Biochemist: The target is a GNAT family acetyltransferase from Paracoccus: MIRLQPIGHKDRDRVNHIAVLPEQEPFCGSIAQHFDDPRPNFDFHVVLRDDQPVGFFKIDRDYRAEYPFALPDELGLRGVMIDRREQGKGTGKAAMAALLPYLSQQYPQASSVALTVNEVNPLARAVYLAAGFIDTGEMFHGGRISAQHIMRLALKG

The starting antibody Fv, numbered sequentially along each chain, is: VH: EVKLDETGGGLVQPGRPMKLSCVASGFTFSNFNMNWVRQSPEKGLEWVAQILVKSNFYETYYSDSVKGRFTISRDDSKSSVYLQMNNLRAEDMGIYYCTSFDSRVNYWGQGTLVTVSA VL: DVVMTQTPLSLPVSLGDQASISCRSSQSLLFGDGFNFLHWYLQKPGQSPKLLIYKASNRASGVPDRFSGSGSGTDFTLKISRVEAEDLGVYFCSQMLIDSLTFGGGTKLEIK

Co-folded model of the target and the binder:
């Protein structure tokens, strides 16, 4: 059973085993990088399979401050990781399918959540589309790797 | 239409400073990483510096040939990127282009000529 | 640093000939699911460089289908199937890593 749950900045040891494939790190980073990031606007969340941590993601509560395309009251979804040992089992798909009800409950004031995904990462884009994110058709050109698709999921209504 | 307008080039003595400016229009400047690229007959096209967007902390990167002497900066409210060049040398001569490019875009200005001569 | 090596430096042709330009990278440019961060540009006299091919094999908008790119990893080729007068100029390859952005030395395509 896939569940999503908040975790604190002090909970690194609970998720420190989560690692993506080396070729995936440029897209999503590492647990060390996320926990070492000093920005105060990131909330940390864990993906649980049968109560075991198998994935990680961040919610940026101040997405518009850094991303000019962001809408008012819009969260940012960042740092989505599924442990390499859990990939290919539908875990990422199930986690993203649970995202809408989870974020609506955790962030009742948020109207939507947005993300960017590198155009050279089509598998991730497909997962987000299947989870109900809409590709806005707009591109972001401030990434480190490639132009990025801007995708959005409504949380209210 | 996209435009990148470089200014600030000209004649400068060795060891002296110069500041280049580039004003952008026709696109949402704050969404774009920006670069300076120079071109000389001896070295061809040579990337000089890059500055990332706000969401990547305005991080800066420099070629080894200019590191410690040049500073790239940007002002998103003015849609502008700058290159402060200190302690100029003869090998810094060339046409300096303000650019933004990635896997989808290829924006170049017309260039501004920097001549370093006694 | 990534070193980009182009050959030949000069390529004299007759109109209608096929032309082939090689670019070699000191490091692999292959990333993700088979994406090569290698791009080709044409610069005509008095103009800024203009994108021809992005990600090794994709033609930029408005670029004729006589231009094609191929290769992967460290070795890349730009081909022009039938050279026209408008194709003359200097061709550059480049790689676009965020902390390393480098260009090849250029290949001048010129009439014999």
């Amino acid at each position: 059973m896939i569940r999503l749950q908040p975790i604190g900045h002090k909970d690194r040891d609970r998720v420190n085993h989560i690692a993506v494939l080396p070729e995936q790190e440029p897209f999503c980073g590492s647990i060390a990088q996320h926990f070492d990031d000093p920005r105060p606007n990131f909330d940390f969340h864990v993906v649980l399979r049968d109560d075991q941590p198998v994935g990680f993601f961040k919610i940026d509560r101040d997405y518009r401050a850094e991303y000019p395309f962001a809408l008012p009251d819009e969260l940012g979804l960042r740092g989505v990781m599924i442990d390499r040992r859990e990939q290919g089992k539908g875990t990422g798909k199930a986690a993203m399918a649970a995202l809408l009800p989870y974020l609506s409950q955790q962030y009742p004031q948020a109207s939507s959540v947005a993300l960017t995904v590198n155009e050279v990462n089509p598998l991730a884009r497909a997962v987000y589309l299947a989870a109900g994110f809409i590709d806005t058709g707009e591109m972001f050109h401030g990434g480190r790797i490639s132009a990025q698709h801007i995708m959005r999921l409504a949380l209210k209504g | 239409e996209v435009k990148l307008d470089e200014t600030g080039g000209g004649l400068v003595q060795p060891g002296r400073p110069m500041k280049l400016s580039c004003v952008a229009s026709g696109f949402t400047f704050s969404n774009f990483n920006m670069n300076w690229v120079r071109q000389s007959p001896e070295k061809g096209l040579e990337w000089v510096a890059q500055i990332l967007v706000k969401s990547n902390f305005y991080e800066t990167y420099y070629s080894d040939s200019v590191k410690g002497r040049f500073t790239i900066s940007r002002d998103d409210s003015k849609s502008s990127v700058y290159l402060q060049m200190n302690n100029l040398r003869a090998e810094d001569m060339g046409i300096y282009y303000c650019t933004s490019f990635d896997s989808r875009v290829n924006y170049w200005g017309q260039g501004t000529l920097v001549t370093v001569s006694a | 640093d990534v070193v980009m090596t182009q050959t030949p430096l000069s390529l004299p042709v007759s109109l209608g000939d096929q032309a082939s330009i090689s670019c070699r990278s000191s490091q692999s440019l292959l990333f993700g699911d088979g994406f090569n961060f290698l791009h080709w540009y044409l610069q005509k006299p008095g103009q800024s460089p203009k994108l021809l091919i992005y990600k090794a094999s994709n033609r930029a908008s408005g670029v004729p289908d006589r231009f094609s790119g191929s290769g992967s990893g460290t070795d890349f080729t730009l081909k022009i199937s039938r050279v026209e007068a408008e194709d003359l100029g200097v061709y550059f390859c480049s790689q676009m890593l965020i902390d390393s952005l480098t260009f090849g030395g250029g290949t001048k395509l010129e009439i014999k």

All structures and effects here come from computed assessments of the interface, not from experiment.

What does heavy-chain D102→S do?

Structural biologist: The ranking hardly moves. In CDR-H3, D102 hydrogen-bonds to target H141 and rests against H141 and A147. Serine loses A147 but keeps the bond, so the negative charge seems dispensable. The starting design remains the template.

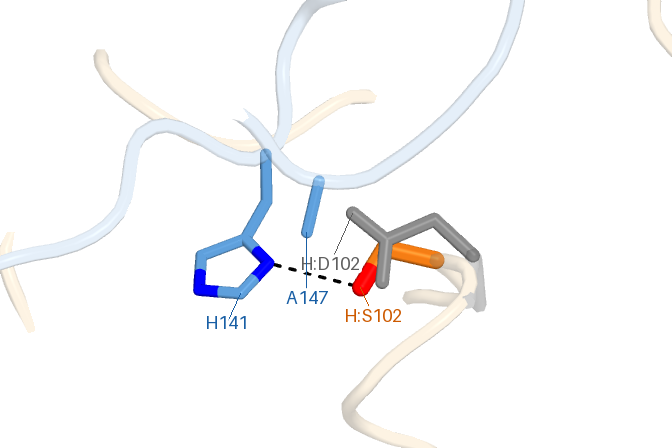
Heavy-chain D102→S beside target H141 and A147, with the old side chain gray, the new one orange and target residues blue. The close-ups each come from a single predicted structure, whose polar contacts are dashed; the description keeps to bonds found in a majority of the models.

Biochemist: And heavy-chain D102→E with light-chain F37→W?

Structural biologist: That mutant ranks far lower. Light-chain F37 normally lies against target V120 and I145, but the mutant has no reliable pose from which to read contacts. Both side chains grow, so crowding is possible, though neither can be singled out.

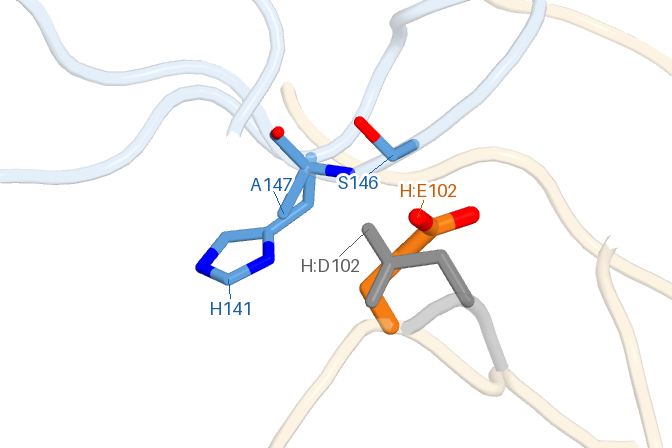
Heavy-chain D102→E with target H141, S146 and A147.

Biochemist: What about heavy-chain S30→N with light-chain F35→M?

Structural biologist: The predicted effect is negative. Heavy-chain S30 only grazes target P68, and asparagine finds no lasting contact. In CDR-L1, F35 covers target V120 and P122, while methionine reaches only V120. Heavy-chain S103 also loses target S146. Reduced nonpolar packing may contribute, but the mutations are not separated.

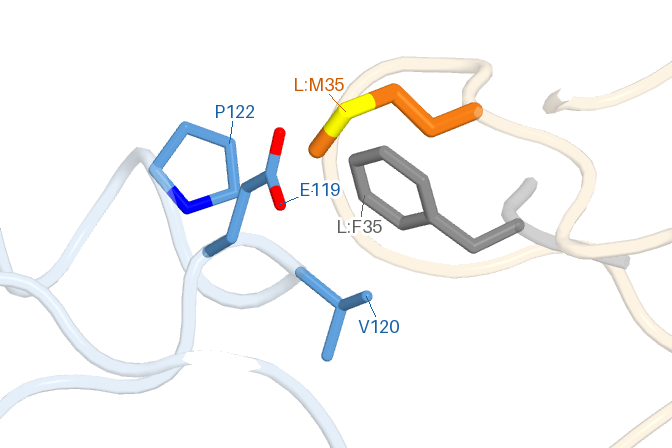
Light-chain F35→M with target E119, V120 and P122.

Biochemist: How does heavy-chain N31→W fare?

Structural biologist: The modelled interface improves, and this becomes the template. In CDR-H1, asparagine packs only against target F140. Tryptophan spreads across P68, F69, E138, F140 and I150, keeping the backbone hydrogen bonds to H141 and G142. Its broad ring probably suits this largely hydrophobic patch. Heavy-chain V53 also gains contact with target F140, and heavy-chain S55 a backbone bond to target E66.

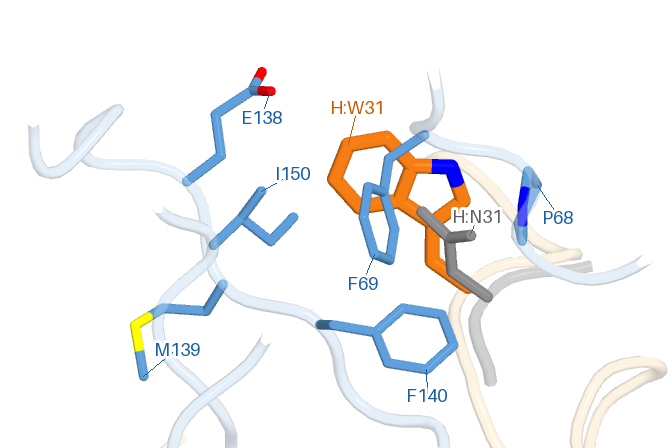
Heavy-chain N31→W among target P68, F69, E138, M139, F140 and I150.

Biochemist: What happens with heavy-chain S55→Y and light-chain F35→I?

Structural biologist: The interface deteriorates sharply in the model. Tyrosine in CDR-H2 still touches target E66 and Y67 and adds a hydrogen bond to R78, but loses the backbone bond to E66. Light-chain I35 touches target V120 and P122, where this template's phenylalanine touches only V120. Despite some gains elsewhere, heavy-chain W31 loses target E138 and I150, and heavy-chain K54 its bond to target A65. Tyrosine's bulk may displace the loops, although isoleucine could share responsibility.

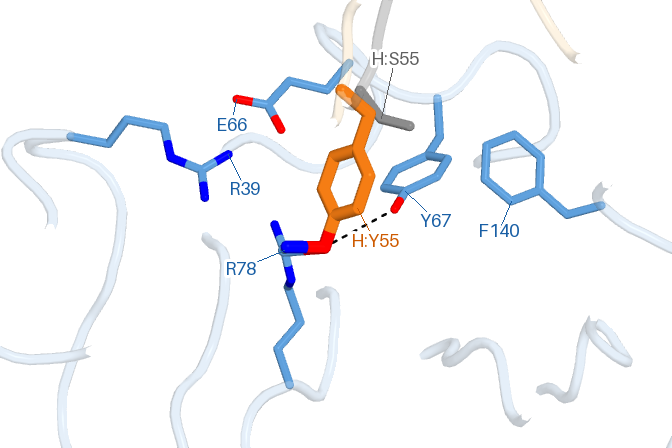
Heavy-chain S55→Y with target R39, E66, Y67, R78 and F140.

Biochemist: And heavy-chain N56→E with light-chain N58→D?

Structural biologist: This ranks higher, and both mutations enter the template. Heavy-chain position 56 trades a hydrogen bond to the backbone of target G142 for a salt bridge with R144, which already pairs with heavy-chain E59. Light-chain position 58, in CDR-L2, has no stable target contact either way. The charge pairing is a plausible reason, but it is not isolated.

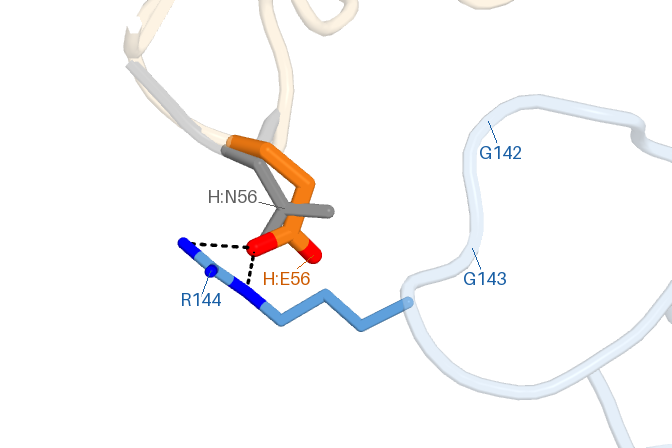
Heavy-chain N56→E beside target G142, G143 and R144.

Biochemist: What does heavy-chain W31→N do on this template?

Structural biologist: It ranks lower. The backbone bonds survive, but packing shrinks to target F140 alone, and heavy-chain V53 loses its own contact with F140. This lone reversal supports the value of tryptophan's side chain, which stays.

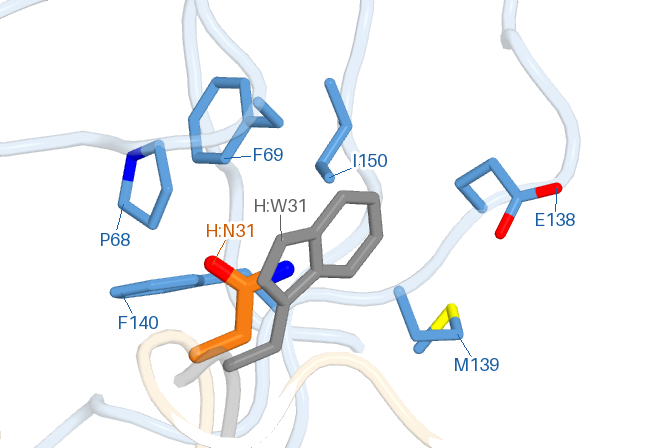
Heavy-chain W31→N among target P68, F69, E138, M139, F140 and I150.

Biochemist: How about heavy-chain S30→G with light-chain S100→R?

Structural biologist: The predicted effect is about neutral, so the template stands. Glycine only brushes target P68, which serine now packs against. In CDR-L3, arginine replaces a serine with no consistent contact and brings positive charge near target R144. Repulsion might be expected, yet the pair shows no net cost.

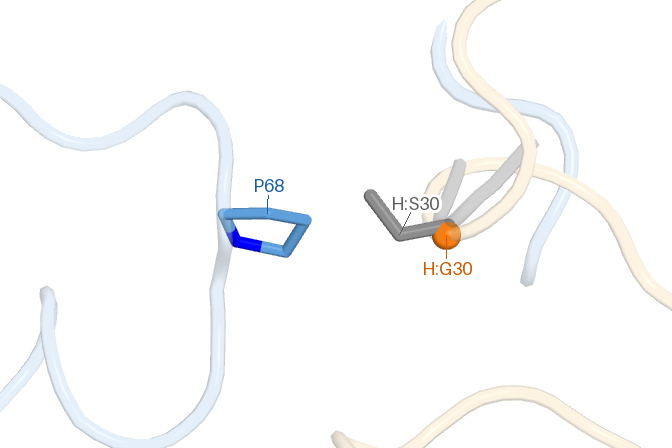
Heavy-chain S30→G next to target P68.

Biochemist: And heavy-chain F32→M with V105→I in the same chain?

Structural biologist: The mutant ranks below the template. Both positions pack against target H141 before and after, so the contacts don't explain the drop. The exact shape around that histidine may matter.

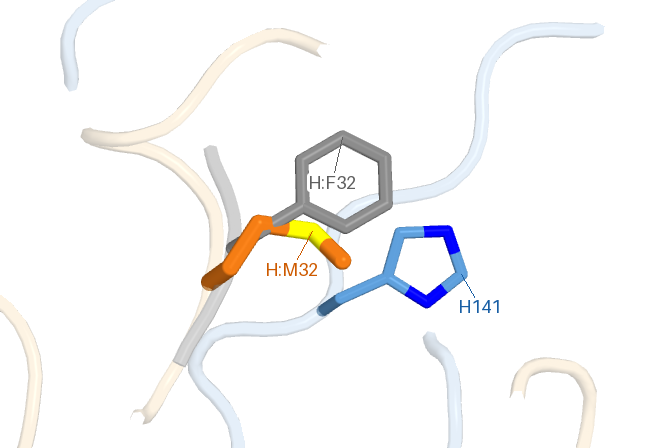
Heavy-chain F32→M against target H141.

Biochemist: What does heavy-chain D102→S do with W31 and E56 present?

Structural biologist: Again the ranking is essentially unchanged. Serine keeps the hydrogen bond and packing with target H141 and gives up A147. A small polar partner for the histidine appears sufficient in either background. The template keeps aspartate.

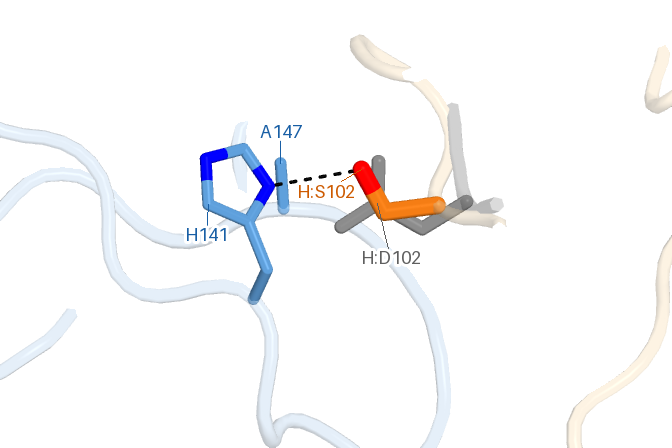
Heavy-chain D102→S with target H141 and A147.

Biochemist: What about S30→W and S55→K, both heavy-chain?

Structural biologist: The predicted effect is strongly negative. Tryptophan touches only target P68, as serine does. Lysine keeps target E66 and Y67 and reaches F140, but loses the backbone bond to E66 without forming a salt bridge. Heavy-chain V53 loses target F140 too. As with tyrosine, a larger residue at 55 may disturb the backbone fit, though W30 could contribute.

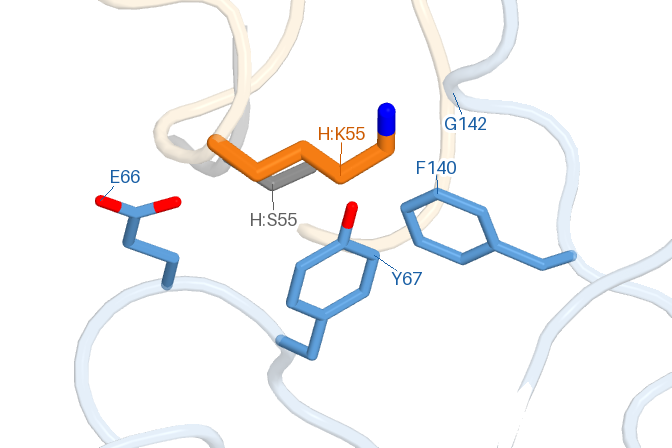
Heavy-chain S55→K with target E66, Y67, F140 and G142.

Biochemist: And heavy-chain W31→N with heavy-chain V105→T?

Structural biologist: The modelled interface deteriorates. Asparagine again gives up the broad packing, and heavy-chain V53 loses target F140. Threonine replaces valine's packing on target H141 with a hydrogen bond. Removing tryptophan is unfavorable by itself, so threonine's effect is unclear, beyond failing to compensate.

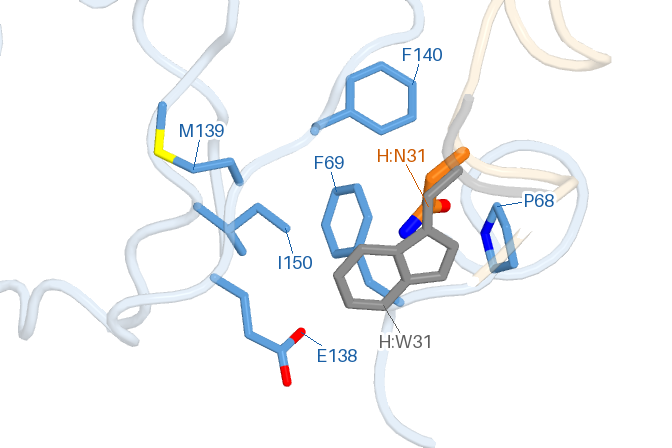
Heavy-chain W31→N with target P68, F69, E138, M139, F140 and I150.

Biochemist: How does heavy-chain V53→T compare?

Structural biologist: It ranks level with the template, which is retained. Valine touches target F140 and G142, while the similarly shaped threonine keeps only G142. Heavy-chain S55 shifts its packing from target E66 to F140. Some polarity seems tolerable at 53.

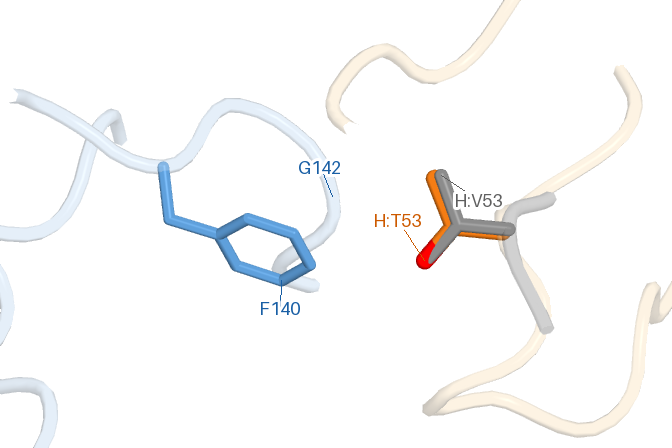
Heavy-chain V53→T beside target F140 and G142.

Biochemist: What comes of heavy-chain F32→Q with light-chain F31→I?

Structural biologist: The ranking falls. Glutamine still lies against target H141. Light-chain F31 spans target F27, V120 and I145, whereas isoleucine scarcely reaches I145. The lost hydrophobic coverage is a likely cost, but the other mutant lacking heavy-chain F32 also ranks lower, so either ring could matter.

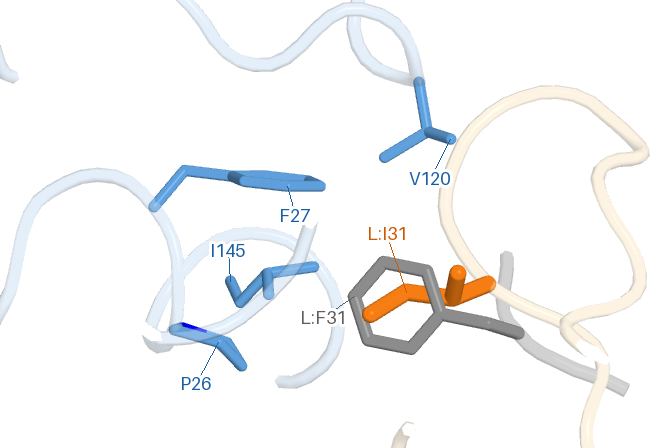
Light-chain F31→I with target P26, F27, V120 and I145.

Biochemist: And heavy-chain S55→K with heavy-chain S103→K?

Structural biologist: This ranks much lower. K55 again reaches target F140 and loses the backbone bond to E66. S103 hydrogen-bonds to target E119 and the A147 backbone and touches S146, while lysine merely packs against E119. The salt bridge from light-chain K55 to target E119 disappears, as does heavy-chain D102's contact with target A147. Lysine may crowd an acid already paired with heavy-chain R104, but the two mutations' shares are unknown.

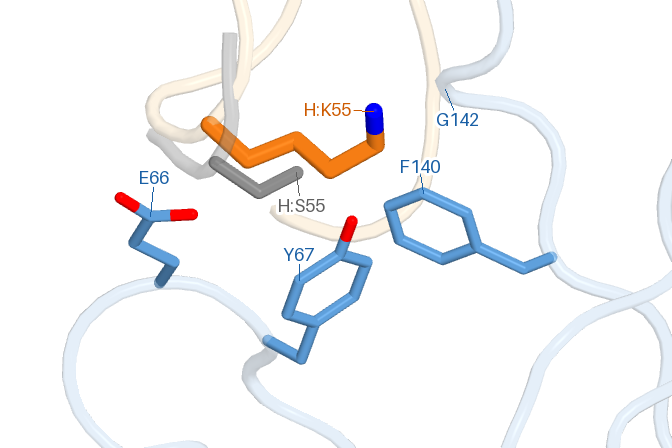
Heavy-chain S55→K near target E66, Y67, F140 and G142.

Biochemist: What about heavy-chain E56→N with light-chain I98→V?

Structural biologist: The modelled interface is about as good as before, and the template stays. Asparagine exchanges the salt bridge with target R144 for the bond to the G142 backbone, and heavy-chain L52 loses contact with R144. Neither residue at light-chain 98 holds a steady contact. This cautions against crediting the earlier gain to E56 alone, since light-chain D58 is still present and valine might offset a loss.

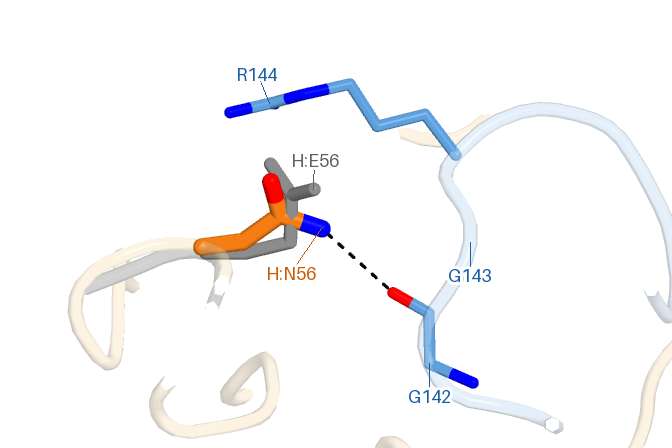
Heavy-chain E56→N beside target G142, G143 and R144.

Biochemist: Which design is best overall?

Structural biologist: The one carrying heavy-chain N31→W and N56→E and light-chain N58→D. It ranks above the start, with a confidently predicted interface: VH: EVKLDETGGGLVQPGRPMKLSCVASGFTFSWFNMNWVRQSPEKGLEWVAQILVKSEFYETYYSDSVKGRFTISRDDSKSSVYLQMNNLRAEDMGIYYCTSFDSRVNYWGQGTLVTVSA VL: DVVMTQTPLSLPVSLGDQASISCRSSQSLLFGDGFNFLHWYLQKPGQSPKLLIYKASDRASGVPDRFSGSGSGTDFTLKISRVEAEDLGVYFCSQMLIDSLTFGGGTKLEIK

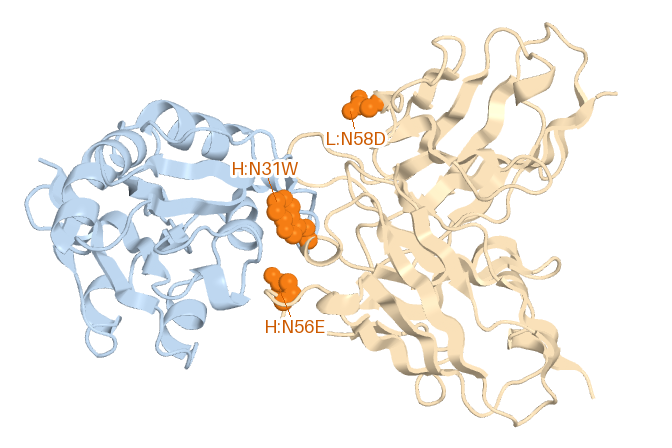
The whole final complex, with the target pale blue, the binder pale orange and side chains that differ from the start as orange spheres.

Biochemist: So what does this target want from a binder?

Structural biologist: The predictions most clearly favor a large aromatic at heavy-chain 31, covering target P68, F69, F140 and I150, while the CDR-H1 backbone bonds to target H141 and G142. Around H141, they favor keeping heavy-chain F32 and V105, with aspartate or serine at 102. Target R144 is met by heavy-chain E59, Y61 and E56, though asparagine may serve at 56. Target E119 pairs with heavy-chain S103 and R104 and light-chain K55. Light-chain phenylalanines 31, 35 and 37 cover the hydrophobic surface of target F27, V120, P122 and I145.

The changes to avoid appear to be long or bulky residues at heavy-chain 55 and 103, enlarging heavy-chain 102 and light-chain 37 together, and replacing those light-chain rings with aliphatic side chains. These warnings all rest on paired mutations, so they are less certain than the predicted preference for tryptophan at heavy-chain 31.